# Designing a minibinder against a molybdopterin synthase sulfur carrier subunit

The target is a bacterial molybdopterin synthase sulfur carrier subunit.

Target sequence: MNRVIIELWLWLGNELQGDFESPSLMRSFREEKIEEGTNIRQLLDLLARRYPPLARVVFDLEAQRLHPYVVLNYNGSVISPYVVYDQVLQDGDKITVLPMYMGG

Starting binder sequence: SIEKQLERAKSPEDRRDFRRFAKITIKDLEELAKHARDDEADREQKEIYIRGARLYKKALKKIEKLMQ

The predicted pose of the binder on its target:
């Protein structure tokens, strides 16, 4: 089992079933345990199935793509939405999701 | 909106996290814009990234002033 840090800057507060720590209005985080060989798409799919608000704002389960209003950061570096999904996660990795507000 | 979220950041913890959030988002949007290709499919998206970074830079200046 690998451990990854999920950090969300999405103002979700307590919409995540109390499973995330929320040190501020905008930030939520949790440690997620995953099987070795899990990639970013599989992690996003897992989270979106477990937490309906993440299906709504982060990952489109039908299209298997990030929603266009978020940005994904992997270990401090932004990942292009065109190539992000096959990156295999390692123990101690950090995934950060930030809003883009592009519709405005 | 960015300004609405800025107004909600009243506690020291919220203001520090808003500043951190803005810095990360500016960096990420500028990196996406730098690596976006200048073809027709990516041009509109590149402009969205640039505009977003500009808006967050304004918000960053405001929150840093509030934290002085």
């Amino acid at each position: 089992m690998n451990r990854v840090i999920i950090e969300l800057w999405l103002w979700l507060g307590n919409e995540l079933q109390g499973d995330f720590e929320s040190p501020s209005l905008m930030r939520s985080f949790r440690e997620e345990k995953i099987e070795e060989g899990t990639n970013i798409r599989q992690l996003l799919d897992l989270l979106a199935r477990r937490y309906p608000p993440l299906a709504r704002v982060v990952f489109d389960l039908e299209a298997q793509r990030l929603h266009p209003y978020v940005v994904l950061n992997y270990n401090g570096s932004v990942i292009s939405p065109y190539v992000v999904y096959d990156q295999v996660l390692q123990d101690g990795d950090k995934i950060t999701v930030l809003p883009m507000y592009m519709g405005g | 909106s960015i300004e609405k979220q800025l107004e909600r950041a009243k506690s020291p913890e919220d203001r520090r996290d808003f500043r951190r959030f803005a810095k990360i988002t500016i960096k990420d949007l500028e990196e996406l814009a730098k690596h976006a290709r200048d073809d027709e499919a990516d041009r509109e998206q590149k402009e969205i990234y640039i505009r977003g970074a500009r808006l967050y830079k304004k918000a960053l200046k405001k929150i840093e002033k509030l934290m002085q």

All structures and binding outcomes described here are computed predictions, not measurements.

## Isoleucine in place of Leu32

What happens when the binder's Leu32, in helix 2, becomes isoleucine? The mutant is predicted to bind far more weakly. Isoleucine keeps leucine's contacts with the target's Val71 and Val78 and adds Pro81, while the binder's Phe21 trades the target's Trp11 for Met26. Branching near the backbone may suit this helix poorly. The starting design remains the current lead.

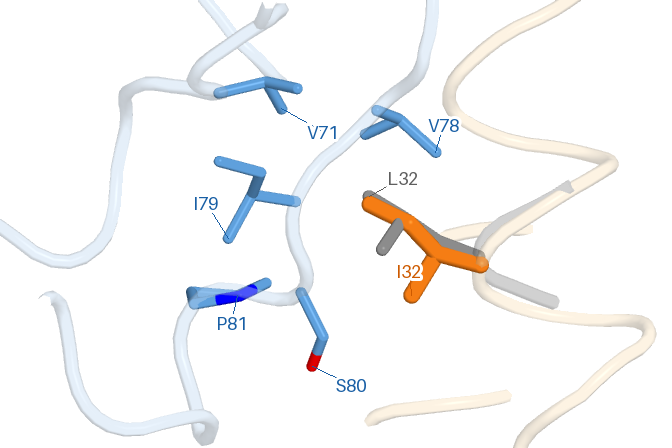
Isoleucine in place of Leu32 near the target's Val71, Val78 and Pro81, with the old side chain gray, the new one orange and target residues blue. Here and below, any dashes link polar atoms that lie close in one sampled model; some don't hold up in repeat predictions, and the text doesn't count them.

## Arginine in place of Glu31

How does the binder fare with arginine at neighboring position 31? It ranks far worse, and the change is dropped. Both side chains lie against the target's Val78, though the binder's Phe21 loses the target's Trp11. The charge reversal may matter, but no broken salt bridge explains the result.

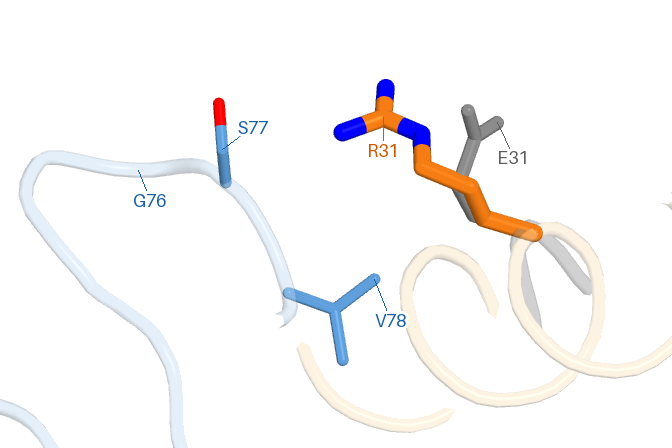
Arginine in place of Glu31, beside the target's Gly76, Ser77 and Val78.

## Threonine in place of Asp39

What does threonine do at position 39, in a binder loop? It is expected to enhance affinity, and this mutant becomes the current lead. Neither residue touches the target consistently, so contacts offer no explanation.

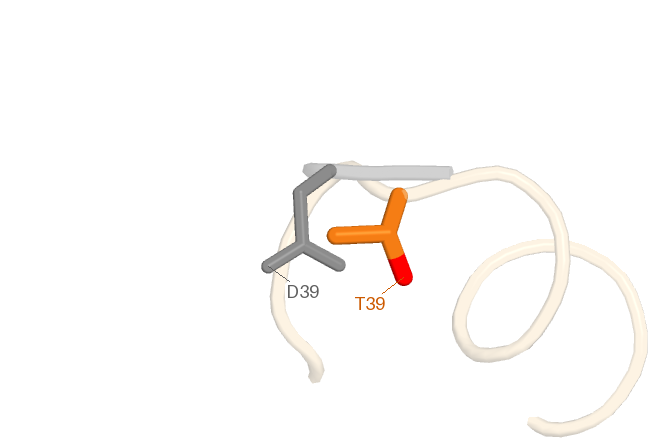
Threonine in place of Asp39, with no target residue near enough to draw.

## Tyrosine in place of Phe21

What follows from adding a hydroxyl to the binder's Phe21, in helix 2? Binding is predicted to weaken sharply, so phenylalanine stays. It nestles among the target's Trp9, Trp11, Leu98, Pro99 and Met102, whereas tyrosine loses Trp11 and Met102. The binder's Ile2, Gln5 and Tyr56 also lose that methionine. A polar group is probably costly in such oily surroundings.

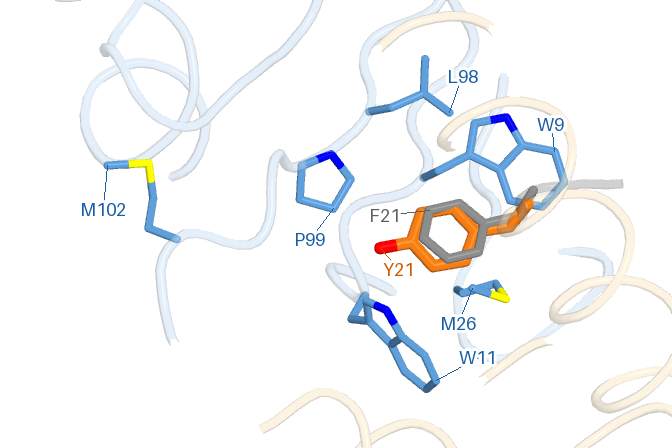
Tyrosine in place of Phe21, among the target's Trp9, Trp11, Met26, Leu98, Pro99 and Met102.

## Leucine in place of Ala9 and arginine in place of Phe18

How do leucine at binder loop position 9 and arginine at position 18 in helix 2 fare together? By the model, this mutant is far less likely to bind, and it is set aside. Ala9 only grazes the target's Leu25, while Phe18 rests on its Trp11 and Met26. The mutant has no reliable pose. Putting a charge on that hydrophobic patch is a plausible cause, but the two changes cannot be separated.

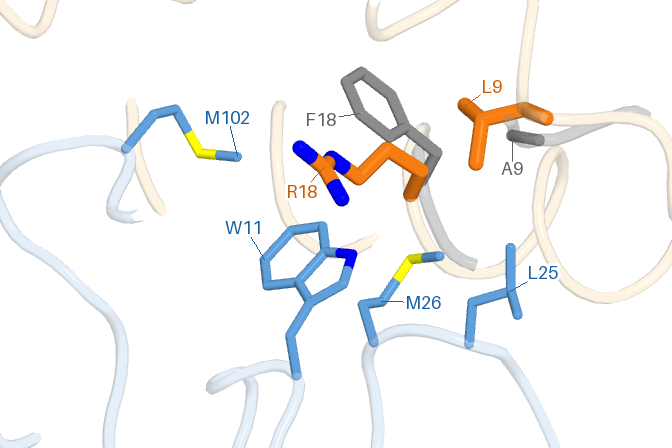
Leucine in place of Ala9 and arginine in place of Phe18, overlaid on the earlier pose near the target's Trp11, Leu25, Met26 and Met102.

## Arginine in place of Phe21

What if the binder's Phe21 becomes arginine? The mutant ranks far worse and is discarded. Arginine hydrogen-bonds to the backbone of the target's Trp9, keeps the packing on Trp9, Leu98 and Pro99, and adds Met26, but loses Trp11 and Met102. Together with the tyrosine result, this suggests a site that prefers a wholly nonpolar side chain.

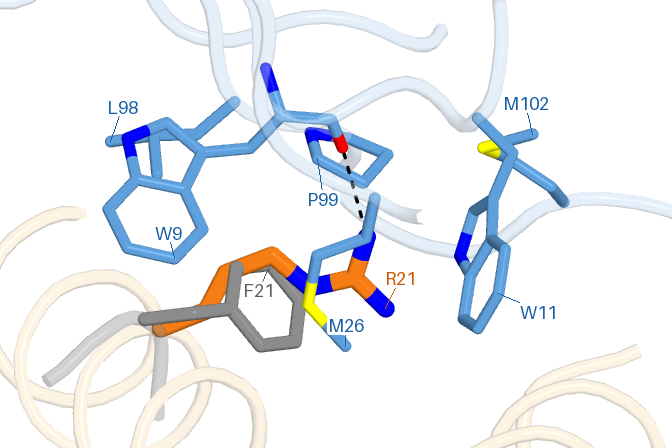
Arginine in place of Phe21, with the target's Trp9, Trp11, Met26, Leu98, Pro99 and Met102.

## Histidine in place of Tyr56

What comes of histidine at position 56, in the binder's helix 3? It is predicted to strengthen binding and joins the current lead. Tyrosine hydrogen-bonds to the backbone of the target's Pro99 and touches Met102; histidine instead lies against Met100 and Tyr101. The binder's Ile2 and Gln5 switch from Met102 to Tyr101, and its Arg8 gains the target's Trp11 as its Phe21 loses it. The smaller ring may let the target's tail settle more comfortably.

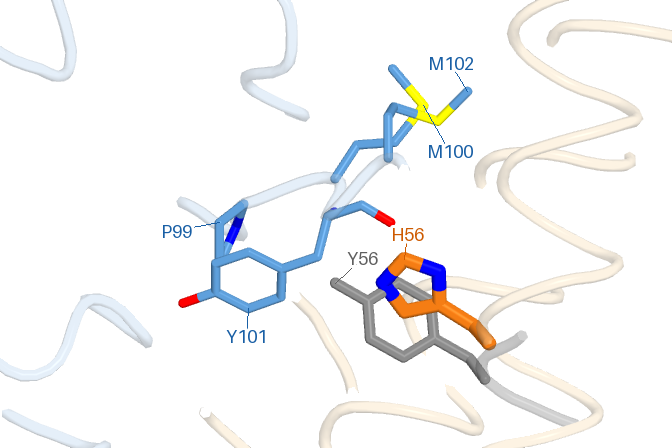
Histidine in place of Tyr56, beside the target's Pro99, Met100, Tyr101 and Met102.

## Leucine in place of Ile24

How does leucine compare with the binder's Ile24, in helix 2? Predicted binding is about the same, and isoleucine stays. Leucine keeps the contact with the target's Leu98 and adds Trp9. Two hydrophobic side chains of equal size seem to serve equally well here.

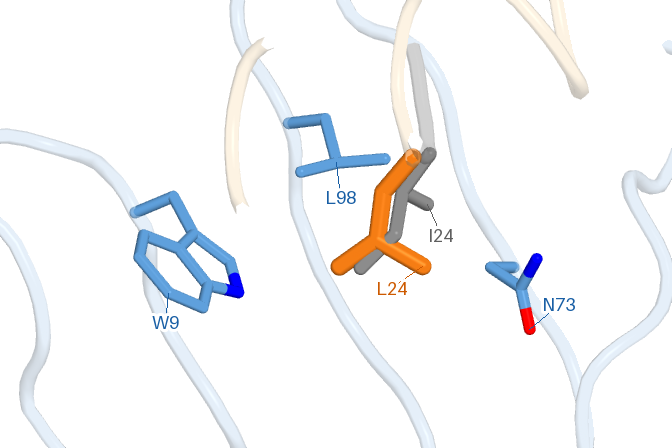
Leucine in place of Ile24, near the target's Trp9, Asn73 and Leu98.

## Valine in place of Ile24

And what about valine at the same binder position? This mutant is predicted to bind more weakly and is not kept. Valine still touches the target's Leu98, but with one carbon fewer it probably fills the space less well than isoleucine or leucine.

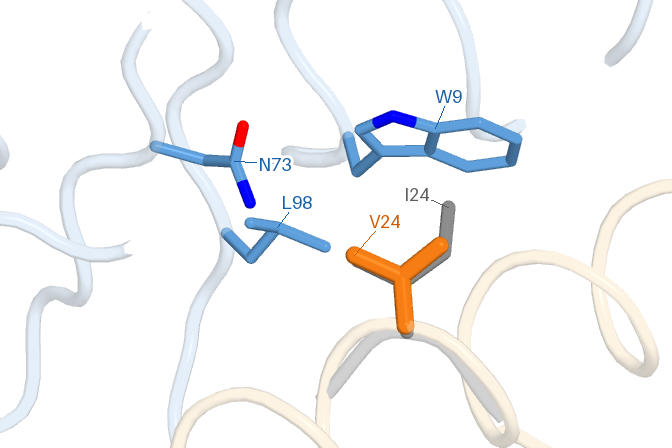
Valine in place of Ile24, near the target's Trp9, Asn73 and Leu98.

## Valine in place of Gln5

What happens when the binder's Gln5, in helix 1, becomes valine? The ranking hardly moves, so glutamine remains. Valine preserves the packing on the target's Trp11 and Tyr101 but gives up the hydrogen bond to Trp11, which therefore appears dispensable.

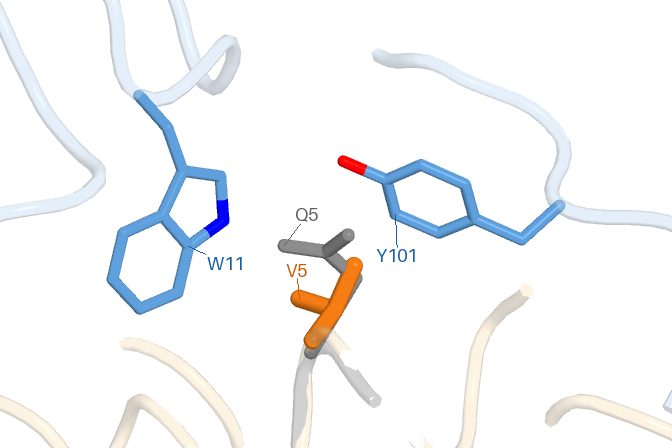
Valine in place of Gln5, beside the target's Trp11 and Tyr101.

## Alanine in place of Glu13 and isoleucine in place of Ala22

What do alanine at 13 and isoleucine at 22 do to the binder, both in helix 2? The pair is expected to enhance affinity, and both enter the current lead. Position 13 only brushes the target's Pro23 and Ser24 before and after, and position 22 has no lasting target contact. The binder's Phe18 gains packing on the target's Trp11. A better-seated helix could explain this, though neither change can be credited alone.

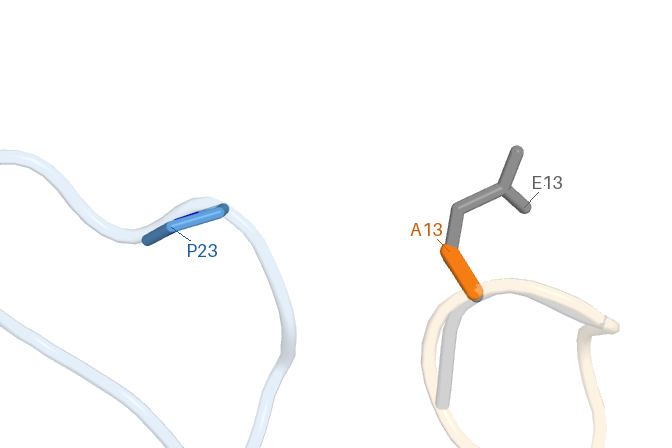
Alanine in place of Glu13, near the target's Pro23.

## Glutamine in place of Leu29 and phenylalanine in place of Tyr49

How does the binder respond to glutamine at 29 in helix 2 plus phenylalanine at 49 in helix 3? It ranks worse, and neither change is kept. Both original residues press on the target's Met100, whereas the glutamine meets Tyr101 and the phenylalanine Met102. The binder's Gln5, Asp28 and Leu32 each lose a contact too. Uncovering Met100 may be the cost, but the responsible change is unknown.

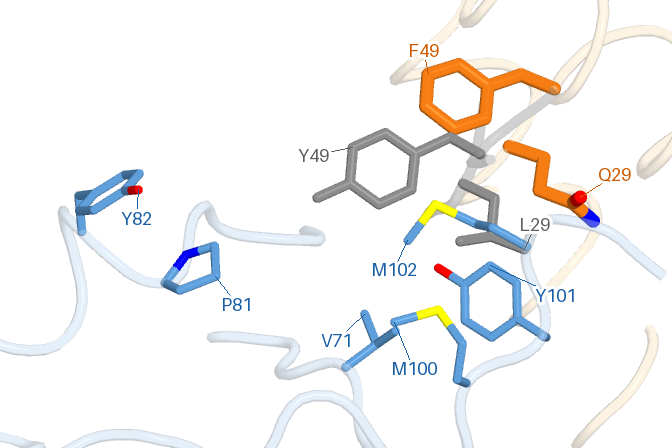
Glutamine in place of Leu29 and phenylalanine in place of Tyr49, with the target's Val71, Pro81, Tyr82, Met100, Tyr101 and Met102.

## Histidine in place of Asp28

What is the effect of histidine at position 28, in the binder's helix 2? Predicted affinity falls, so aspartate stays. Both hydrogen-bond to the target's Asn73 and touch Val78, but histidine packs against Asn73 and loses Val71. The binder's Leu32, Leu55 and His56 also lose contacts, suggesting that the bulkier ring disturbs the fit.

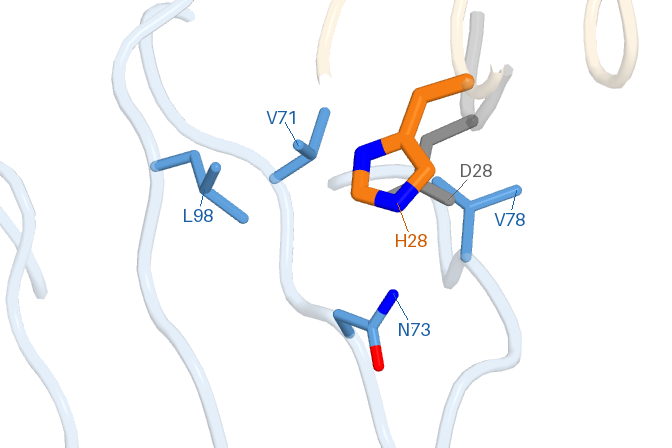
Histidine in place of Asp28, among the target's Val71, Asn73, Val78 and Leu98.

## Tyrosine in place of Ile48

What if the binder's Ile48, in helix 3, becomes tyrosine? The mutant is about as likely to bind, by the model, and the current lead stands. Either side chain rests on the target's Met102, with some contacts shifting elsewhere. There appears to be room for a ring, but no reward for it.

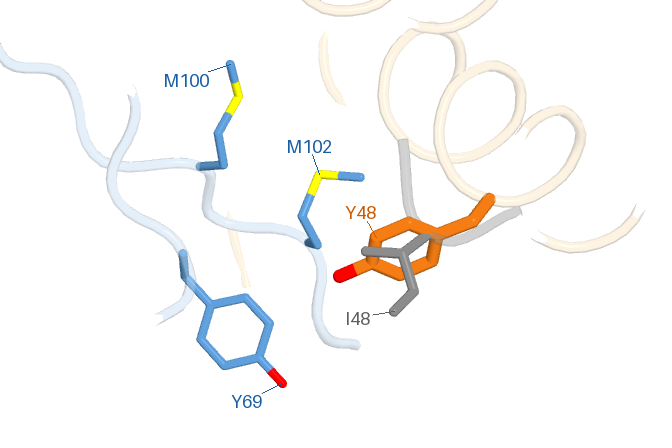
Tyrosine in place of Ile48, near the target's Tyr69, Met100 and Met102.

## Glutamate in place of Arg51

What does reversing the charge of the binder's Arg51, in helix 3, do? Predicted binding is essentially unchanged, and arginine is retained. Both residues lie against the target's Met102, so the carbon stretch of the side chain probably matters more than its charged tip.

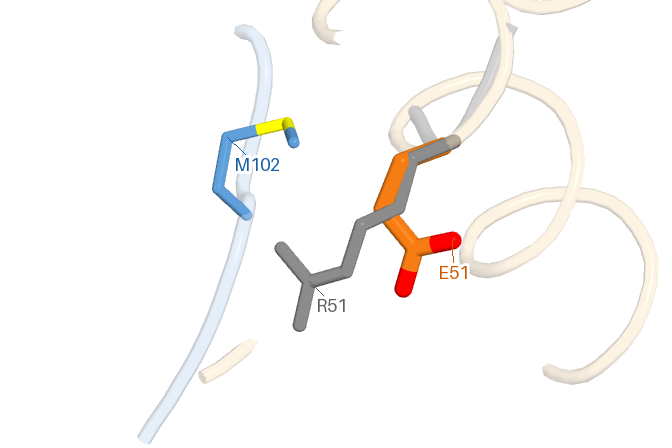
Glutamate in place of Arg51, beside the target's Met102.

## Arginine in place of Gln45

How does arginine fare at position 45, in the binder's helix 3? It ranks about the same and is not adopted. Glutamine's hydrogen bond to the target's Tyr82 gives way to packing on that residue, and the binder's Lys27 gains a hydrogen bond to the backbone of the target's Gly76. These exchanges may roughly cancel.

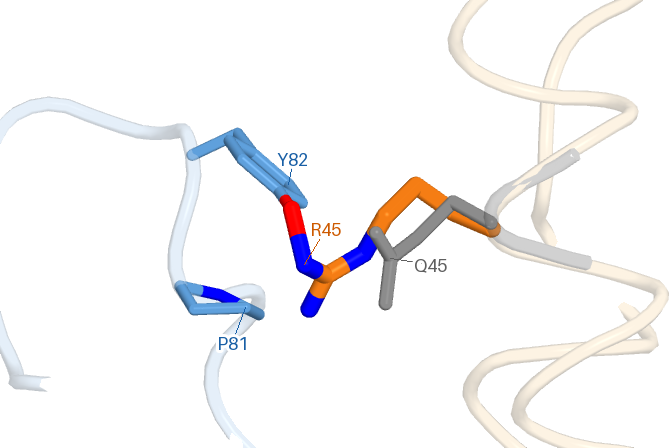
Arginine in place of Gln45, beside the target's Pro81 and Tyr82.

## Tyrosine in place of Phe18 and aspartate in place of Lys27

What results from tyrosine at 18 and aspartate at 27, both in the binder's helix 2? The pair is expected to reduce affinity and is dropped. Tyrosine keeps phenylalanine's contacts with the target's Trp11 and Met26, while aspartate loses lysine's faint touch on Gly76. The binder's Ile48 moves from the target's Met102 to Tyr69, and its His56 loses a hydrogen bond to the target's Tyr101 backbone. Either change could be responsible.

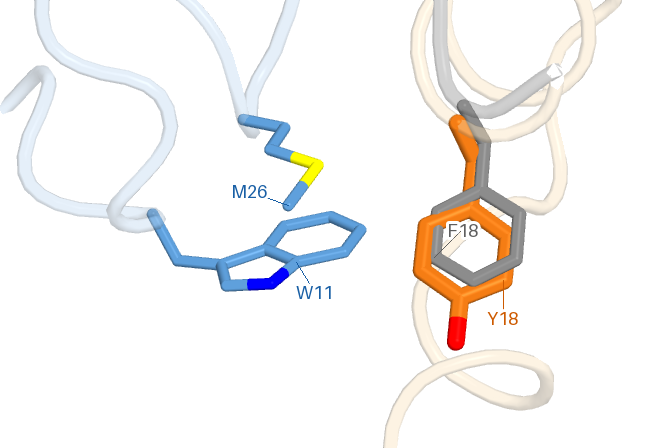
Tyrosine in place of Phe18, against the target's Trp11 and Met26.

## The resulting design and what this target wants

The best design carries alanine in place of Glu13, isoleucine in place of Ala22, threonine in place of Asp39 and histidine in place of Tyr56. It ranks far better than the start, with a confidently predicted interface.

Final binder sequence: SIEKQLERAKSPADRRDFRRFIKITIKDLEELAKHARDTEADREQKEIYIRGARLHKKALKKIEKLMQ

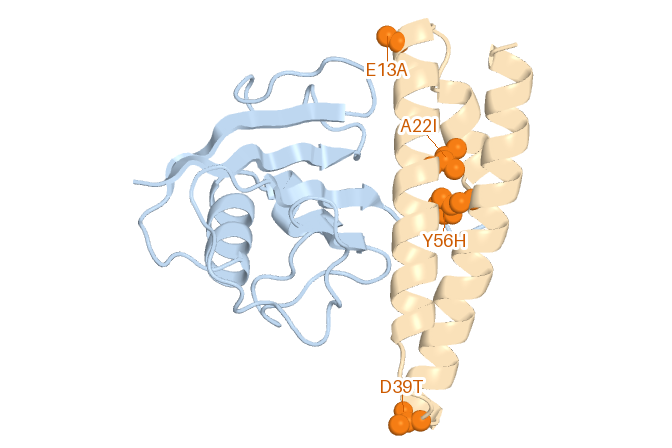
The whole final complex, with the target pale blue, the binder pale orange and side chains that differ from the start as orange spheres.

The predictions favor a largely hydrophobic face on the binder's helix 2. Phe21 sits among the target's Trp9, Met26, Leu98, Pro99 and Tyr101, and Phe18 covers its Trp11 and Met26. Binder position 24 suits isoleucine or leucine against the target's Leu98, and position 32 suits leucine beside its Val78.

Acidic binder residues complete this face. Asp28 hydrogen-bonds to the target's Asn73, and Glu31 lies on its Val78. Asp14 bonds to the target's Leu25 backbone and Asp17 to its Ser24 and Arg27, though neither aspartate is varied here.

Along the target's tail, the predictions favor histidine at binder position 56, with Leu29 and Tyr49 covering the target's Met100. Binder positions 5, 45, 48 and 51 each tolerate the alternative tried, and positions with little or no target contact can still improve the ranking.

The predictions argue most strongly against polar or charged groups at binder position 21, isoleucine at 32, arginine at 31, and leucine at 9 combined with arginine at 18. They also disfavor a smaller side chain at 24 and histidine at 28.